How do you grip a protein surface that is oily in one stretch and crowded with charges in the next? That is the problem posed by this NTP pyrophosphohydrolase MazG-like domain-containing protein from Pediococcus, where a helical face of phenylalanine, methionine and alanine adjoins a patch of lysines and acidic residues.

The target sequence: MDKDEFKKIMDNAFEQAMEANLLYDAVKNIKKWGAERGITDGDPSRQLNKLTEELGELAEGFNKRVPEQVKDSLGDMFVVMTLFAEQNGLDINDCIQSAYDTIKDREGKNVDGVFIKKEDLEK

The starting design, a 68-residue minibinder that meets it with two helices: NKESREERYRRQALAGLTLLIRIYFLYKQAEAVVEDDGISDKEFERESKKILKDTADAFKDFKRAINQ

Predicted starting complex, target first:
Amino acid sequence: MDKDEFKKIMDNAFEQAMEANLLYDAVKNIKKWGAERGITDGDPSRQLNKLTEELGELAEGFNKRVPEQVKDSLGDMFVVMTLFAEQNGLDINDCIQSAYDTIKDREGKNVDGVFIKKEDLEK
Amino acid sequence: NKESREERYRRQALAGLTLLIRIYFLYKQAEAVVEDDGISDKEFERESKKILKDTADAFKDFKRAINQ
Repeated sequence: MDKDEFKKIMDNAFEQAMEANLLYDAVKNIKKWGAERGITDGDPSRQLNKLTEELGELAEGFNKRVPEQVKDSLGDMFVVMTLFAEQNGLDINDCIQSAYDTIKDREGKNVDGVFIKKEDLEK
Repeated sequence: NKESREERYRRQALAGLTLLIRIYFLYKQAEAVVEDDGISDKEFERESKKILKDTADAFKDFKRAINQ
């Protein structure tokens, strides 16, 4: 490894640290926003209805090739999921980590853009 | 419970700040090693390996602290 390679690795590490901090800041700000407005102590069933609505908007944006709608719908779904988790005494960060821990060592193959686990391939 | 929620928030915020501070200092150490025109190949390999290990440890500690 030479100095140029080492510098690139450390530049990337610094950027990764900044990006990680920005993501956790976004989640933090959403939680604060919801708590300040009393949403966190509210009825979670409204968030489920809102999540279904946003999924519909995501599908519409994708099918009609409206990139701005896809971006907005994905962001809004994340906001809804964060608030719903808080309303149920969960932390969205823990939920995401648990999902990744489940799949991180899963064996399988990419089939037409969808990961198919090994057990389902051998049937 | 608001007290439990606020404790989790503080822990996660502190973890993010800690990672950024640790990586910043490691980055400055890396800068010094890269800018040292007199460093030998053996010293460079030793110092860069240590900095990379400490960098990996900082991210590992962050992940653990966030997911407590």

Every structure and every effect on binding described here is computed, not measured. Each mutant is built on the running best and compared with it.

## V33T, F44R and S48D

The binder's Val33, Phe44 and Ser48 all rest against target Phe6, and Phe44 also reaches target Asp2 and Lys3. Would skipping V33T, F44R and S48D mean missing a better binder?

No, predicted binding declines, and the starting design stays. The mutant cannot be placed reliably on the target, so its contacts are unknown. Surrounding an aromatic ring with polar and charged groups may be the trouble.

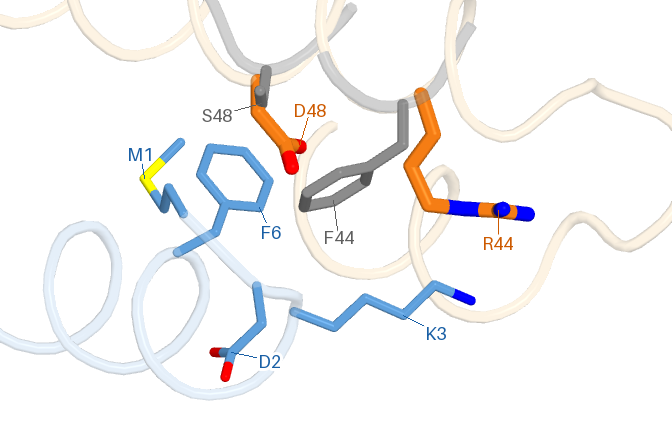
F44R and S48D, laid onto the earlier pose near target Met1, Asp2, Lys3 and Phe6, with old side chains gray, new ones orange and target residues blue. In every panel, a dashed line is a polar contact in that particular model; the discussion ignores those that don't recur across predictions.

## Q12I and F62R

Binder Gln12 hydrogen-bonds to target Lys31 and Asp91, while Phe62 lies against target Ala20 and Tyr24. Does binding get better or worse with Q12I and F62R?

Most likely neither, by the prediction, so neither mutation is kept. Ile12 finds target Tyr24, and Arg62 leaves that ring but hydrogen-bonds to the backbone of target Ala20. Gains and losses plausibly cancel.

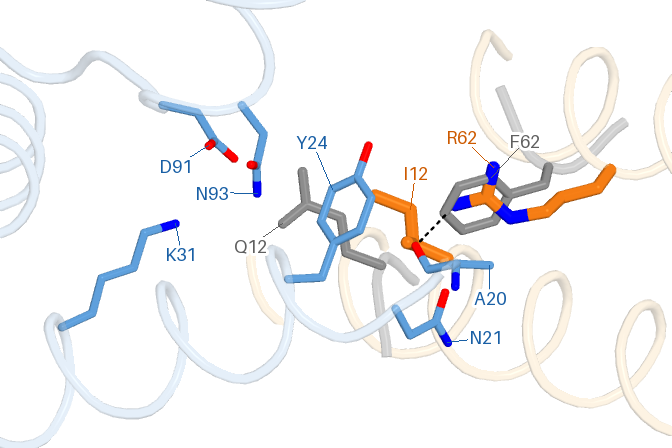
Q12I and F62R with target Ala20, Tyr24, Lys31 and Asp91.

## R10D and Y27H

Binder Arg10 has no lasting partner, whereas Tyr27 touches target Met10, Asp11 and Phe14 and hydrogen-bonds to the aspartate. What happens if we introduce R10D and Y27H?

Predicted binding increases, making this the running best. His27 keeps the hydrogen bond and the packing on Met10 and Phe14, while Asp10 has no steady partner. The contacts don't explain the gain or say which mutation supplies it.

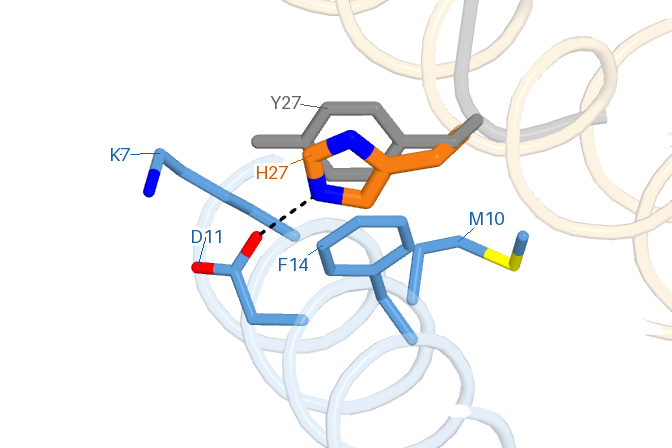
Y27H beside target Met10, Asp11 and Phe14.

## R8G and Y24Q

Binder Arg8 forms salt bridges with target Glu86 and Asp91 but sits near the target's positive Lys31. Binder Tyr24 leans on target Phe14. True or false: with R8G and Y24Q, binding falls below the running best.

False; it is predicted to hold level, and the running best stands. Gln24 still touches Phe14. Gly8 gives up both the salt bridges and the repulsion, which may partly offset each other.

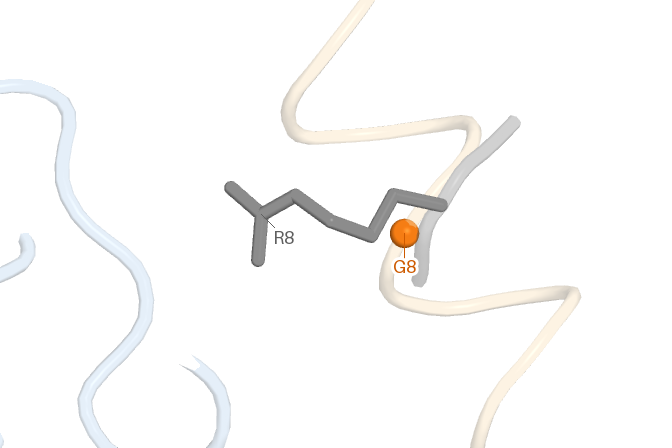
R8G, with the old binder laid onto the new pose and no target residue near enough to draw.

## G16A and L17K

In the binder's first helix, Gly16 and Leu17 only graze target Asn21. Would we miss a better binder by leaving out G16A and L17K?

Yes, the mutant is predicted to bind better, and both carry forward. Ala16 meets target Tyr24, Lys17 makes a backbone hydrogen bond with Asn21, and binder Asp10 now pairs with target Lys32. Alanine also favors a helix more than glycine does, which may contribute.

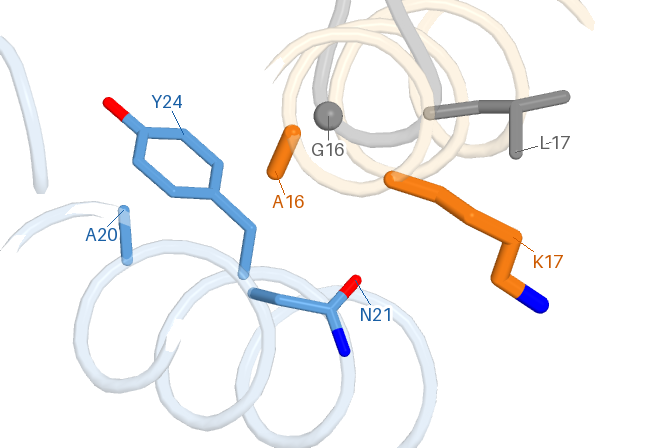
G16A and L17K near target Ala20, Asn21 and Tyr24.

## L20N

Binder Leu20 nestles among target Phe14, Ala17, Met18 and Asn21. Is binding better or worse with L20N?

Worse, the prediction says, so leucine stays. Asn20 touches only Asn21, and binder Lys17 loses its backbone hydrogen bond. An amide probably pays to shed water beside this largely nonpolar patch and gets little back.

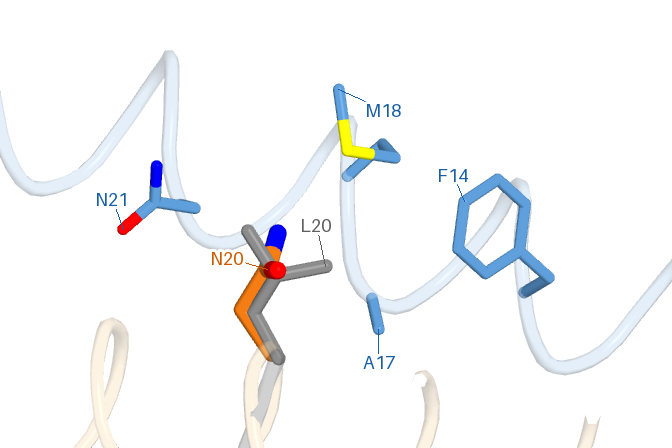
L20N facing target Phe14, Ala17, Met18 and Asn21.

## D10S, D36F and I66L

Binder Asp10 pairs with target Lys32, Asp36 in the loop makes a backbone hydrogen bond with target Lys3, and Ile66 touches target Tyr24. Introduce D10S, D36F and I66L, and what does binding do?

Modelled binding stays put, and none is adopted. Ser10 loses the salt bridge, while Phe36 and Leu66 preserve the old contacts. That bridge may be worth little, or a new one between binder Arg8 and target Asp94 may compensate.

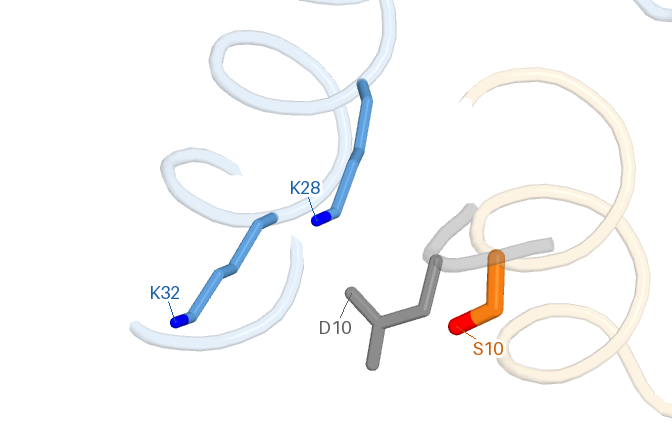
D10S near target Lys28 and Lys32.

## Y24F

The ring of binder Tyr24 lies against target Phe14. True or false: removing its hydroxyl with Y24F weakens binding.

False; computed binding is about the same, and tyrosine remains. Phe24 makes the same contact, suggesting that the hydroxyl adds little.

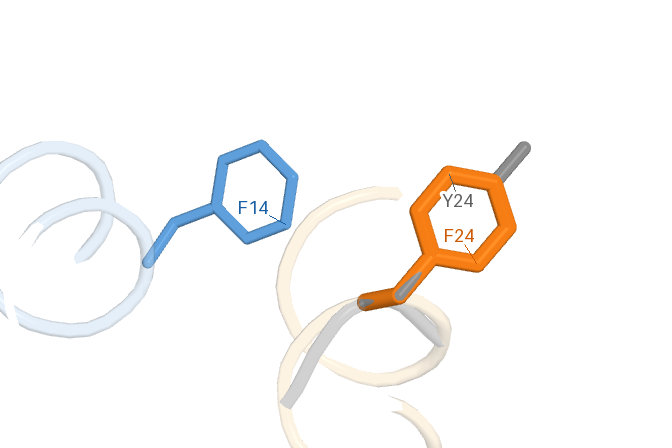
Y24F next to target Phe14.

## Y9A

Binder Tyr9 presses on target Lys31, Lys32 and Glu86 and hydrogen-bonds to the glutamate. Would passing over Y9A cost us a better binder?

Yes, predicted binding improves, and Y9A joins the running best. Ala9 touches target Lys28. Binder Arg5 leaves target Thr40 and Asp41 to rest on Gly89, forming a salt bridge with Glu86 and a hydrogen bond to its backbone. Removing the bulky ring seems to make room for the arginine.

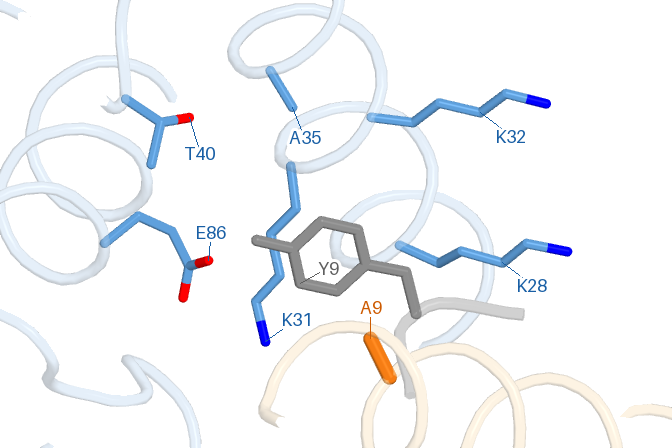
Y9A amid target Lys28, Lys31, Lys32, Thr40 and Glu86.

## I39G and F44Y

Ile39 in the binder's loop just brushes target Lys3, and Phe44 covers target Asp2, Lys3 and Phe6. Do I39G and F44Y help or hurt?

Probably neither, as modelled, so both are set aside. Gly39 loses touch, while Tyr44 stays on Lys3 and Phe6 and hydrogen-bonds to the backbone of target Met1, Asp2 and Lys3. At a chain end, such bonds may merely replace those to water.

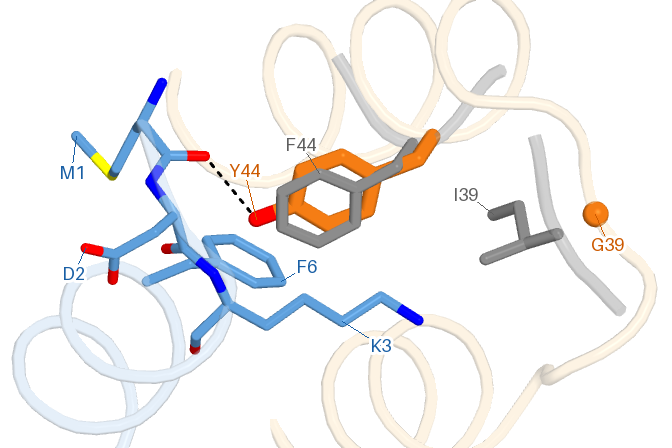
F44Y and I39G by target Met1, Asp2, Lys3 and Phe6.

## L20A and Y24A

Binder Leu20 and Tyr24 share target Phe14, and the leucine also meets Ala17, Met18 and Asn21. What happens when L20A and Y24A trim both?

Predicted binding holds steady, leaving the running best unchanged. Ala20 retains Met18 and Asn21, and Ala24 hardly reaches Phe14. This suggests that asparagine's problem at position 20 is its polarity more than the loss of leucine's bulk.

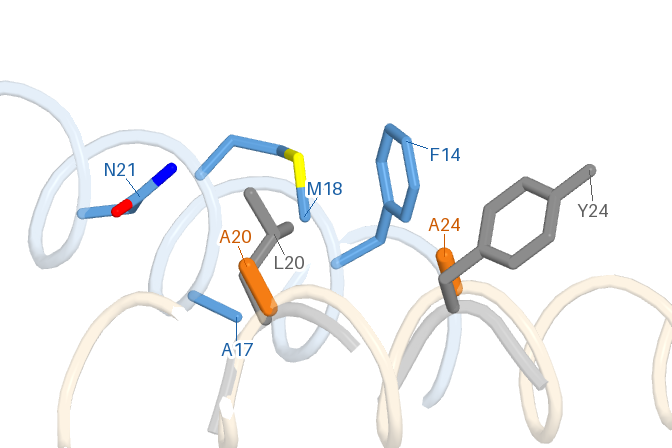
L20A and Y24A opposite target Phe14, Ala17, Met18 and Asn21.

## R5N, I39Q and F44Q

Binder Arg5 engages target Glu86 and Gly89, Ile39 skims target Lys3, and Phe44 sits on target Asp2, Lys3 and Phe6. True or false: with R5N, I39Q and F44Q, the binder no longer matches the running best.

True, it is predicted to bind far less well and is discarded. Asn5 and Gln39 make no lasting contact, and Gln44 leaves Phe6, holding Lys3 and the backbone of target Met1. Binder Arg8 also loses its salt bridges to target Asp91 and Asp94. Releasing the acidic patch is a plausible cause, though no mutation is isolated.

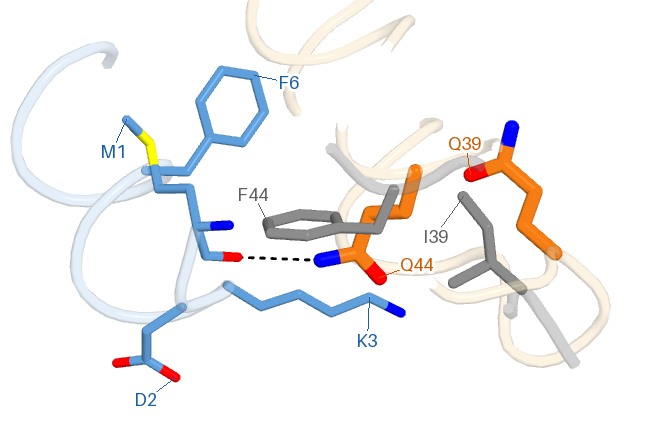
F44Q and I39Q near target Met1, Asp2, Lys3 and Phe6.

## F44E

F44E alone puts a charge where the binder's ring meets target Asp2, Lys3 and Phe6. Would dropping it mean overlooking a better binder?

No, predicted binding is about the same, and Phe44 stays. Glu44 touches only Lys3, so the ring looks dispensable. That shifts suspicion for the previous mutant toward R5N, without proving it.

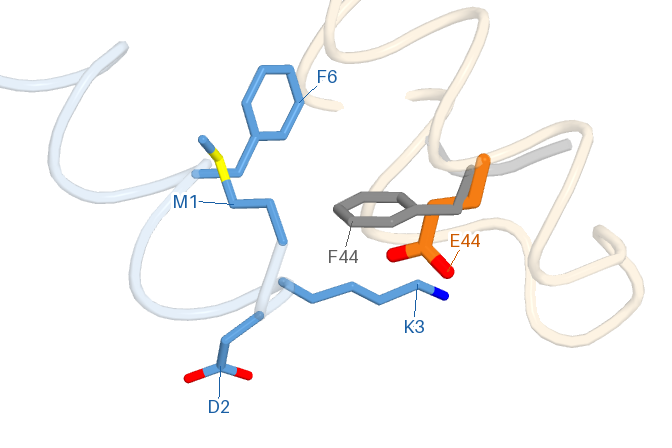
F44E beside target Met1, Asp2, Lys3 and Phe6.

## A9L and S48T

Binder Ala9 touches target Lys28, and Ser48 touches target Phe6. Which way does binding go with A9L and S48T?

Down, in the prediction, so neither is retained. Thr48 keeps Phe6, but Leu9 shifts to target Lys31, and binder Arg5 loses its hydrogen bond to the backbone of target Glu86. Bulk at position 9 may again obstruct the arginine, although S48T could share the blame.

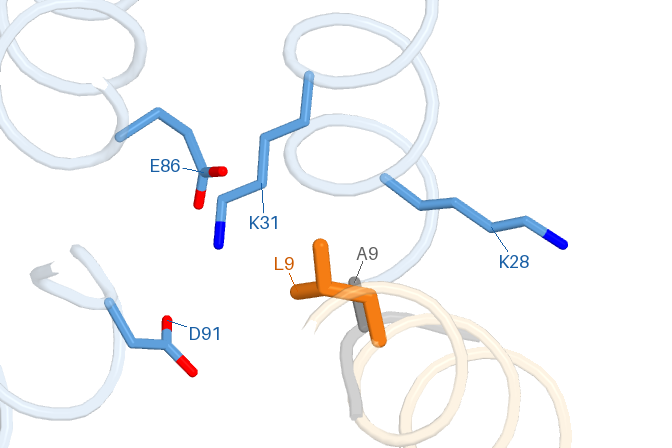
A9L among target Lys28, Lys31, Glu86 and Asp91.

## L52V

In the binder's second helix, Leu52 contacts target Met1, Phe6 and Ile9. What does L52V do to binding?

Computed binding stays level, and leucine is retained. The shorter valine reaches only Phe6, so the other contacts appear to contribute little.

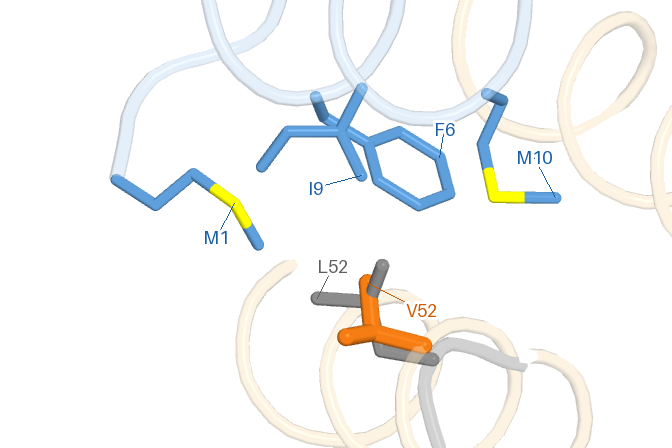
L52V with target Met1, Phe6, Ile9 and Met10.

## Y24F and H27R

Binder Tyr24 and His27 both touch target Phe14, and the histidine also meets Met10 and hydrogen-bonds to Asp11. True or false: Y24F with H27R loosens the binder's hold.

False; it is expected to bind just as well, and the running best stands. Both new residues keep Phe14. Arg27 forms a salt bridge with Asp11 but leaves Met10, perhaps an even trade.

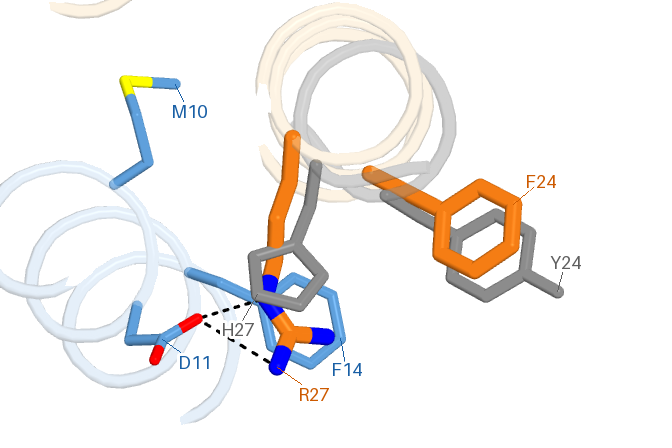
H27R and Y24F against target Met10, Asp11 and Phe14.

## E6L, R8K and L20A

Binder Glu6 has no stable partner, Arg8 pairs with target Asp91 and Asp94, and Leu20 contacts target Phe14, Ala17, Met18 and Asn21. Would omitting E6L, R8K and L20A mean missing a better binder?

Yes, predicted binding strengthens, and all three carry forward. Leu6 settles against target Lys31, Lys32 and Ala35, Lys8 preserves the salt bridges, and Ala20 keeps only Asn21. Lysine's long hydrocarbon stem makes a good surface for leucine, which could explain the gain, but the mutations' shares can't be separated.

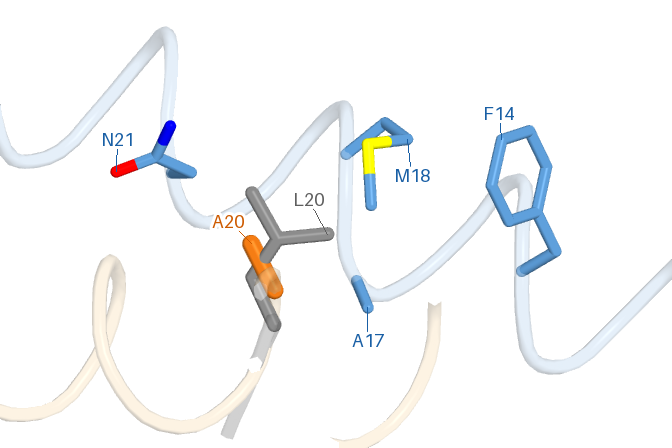
L20A alongside target Phe14, Ala17, Met18 and Asn21.

## A9S, Y24S and A30M

Binder Ala9 meets target Lys28, binder Tyr24 meets target Phe14, and Ala30 lies on target Phe6 and Met10. Is binding stronger or weaker with A9S, Y24S and A30M?

Most likely neither, according to the prediction, so none is kept. The serines make only glancing contact, while Met30 extends to target Lys7. Added packing there may balance what is lost elsewhere.

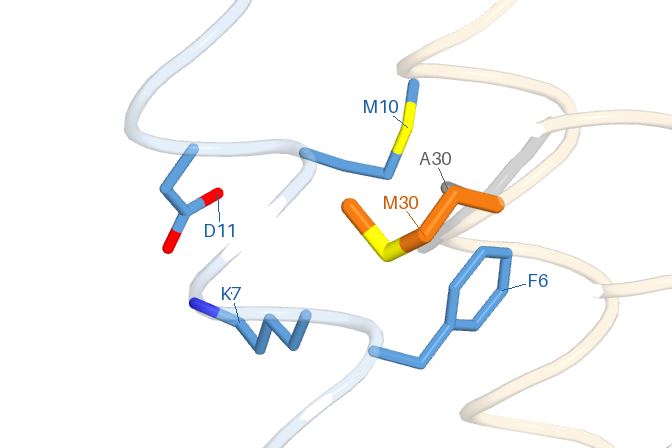
A30M near target Phe6, Lys7, Met10 and Asp11.

## What this target wants

The best design overall carries E6L, R8K, Y9A, R10D, G16A, L17K, L20A and Y27H, and is predicted to bind far better than the start.

Its sequence: NKESRLEKADRQALAAKTLAIRIYFLHKQAEAVVEDDGISDKEFERESKKILKDTADAFKDFKRAINQ

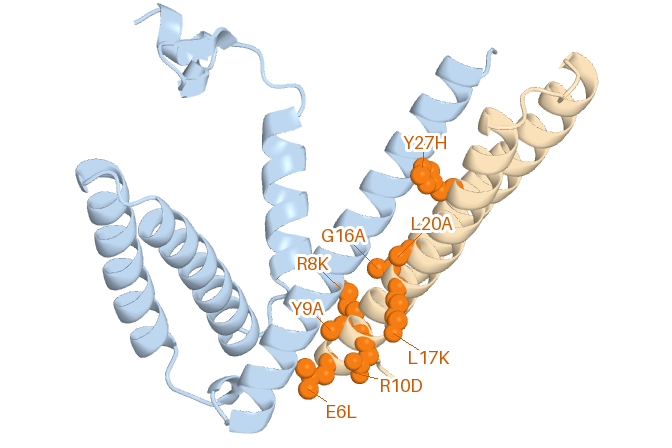
The final complex, with the target pale blue, the binder pale orange and side chains that differ from the start as orange spheres.

Along the target's oily face, the predictions favor a mostly nonpolar cover. Binder Ala30, Val33, Val34, Phe44, Ile51 and Leu52 surround target Phe6, Ile23 and His27 cover target Phe14, and Ala16, Phe62 and Ile66 meet target Tyr24. Position 27 suits a side chain that can both pack and bond to target Asp11. Binder positions 24, 44 and 52 tolerate the single changes tried, and position 20 accepts leucine or alanine.

At the charged patch, they favor arginine at binder position 5 for target Glu86, with a small neighbor at position 9. The best design also lays Leu6 along the target's lysine stems and offers Lys8 to its aspartates, though neither is tested alone. The predictions argue against bulk at position 9, asparagine at position 20, several polar substitutions at once around target Phe6, and giving up Arg5 together with Ile39 and Phe44.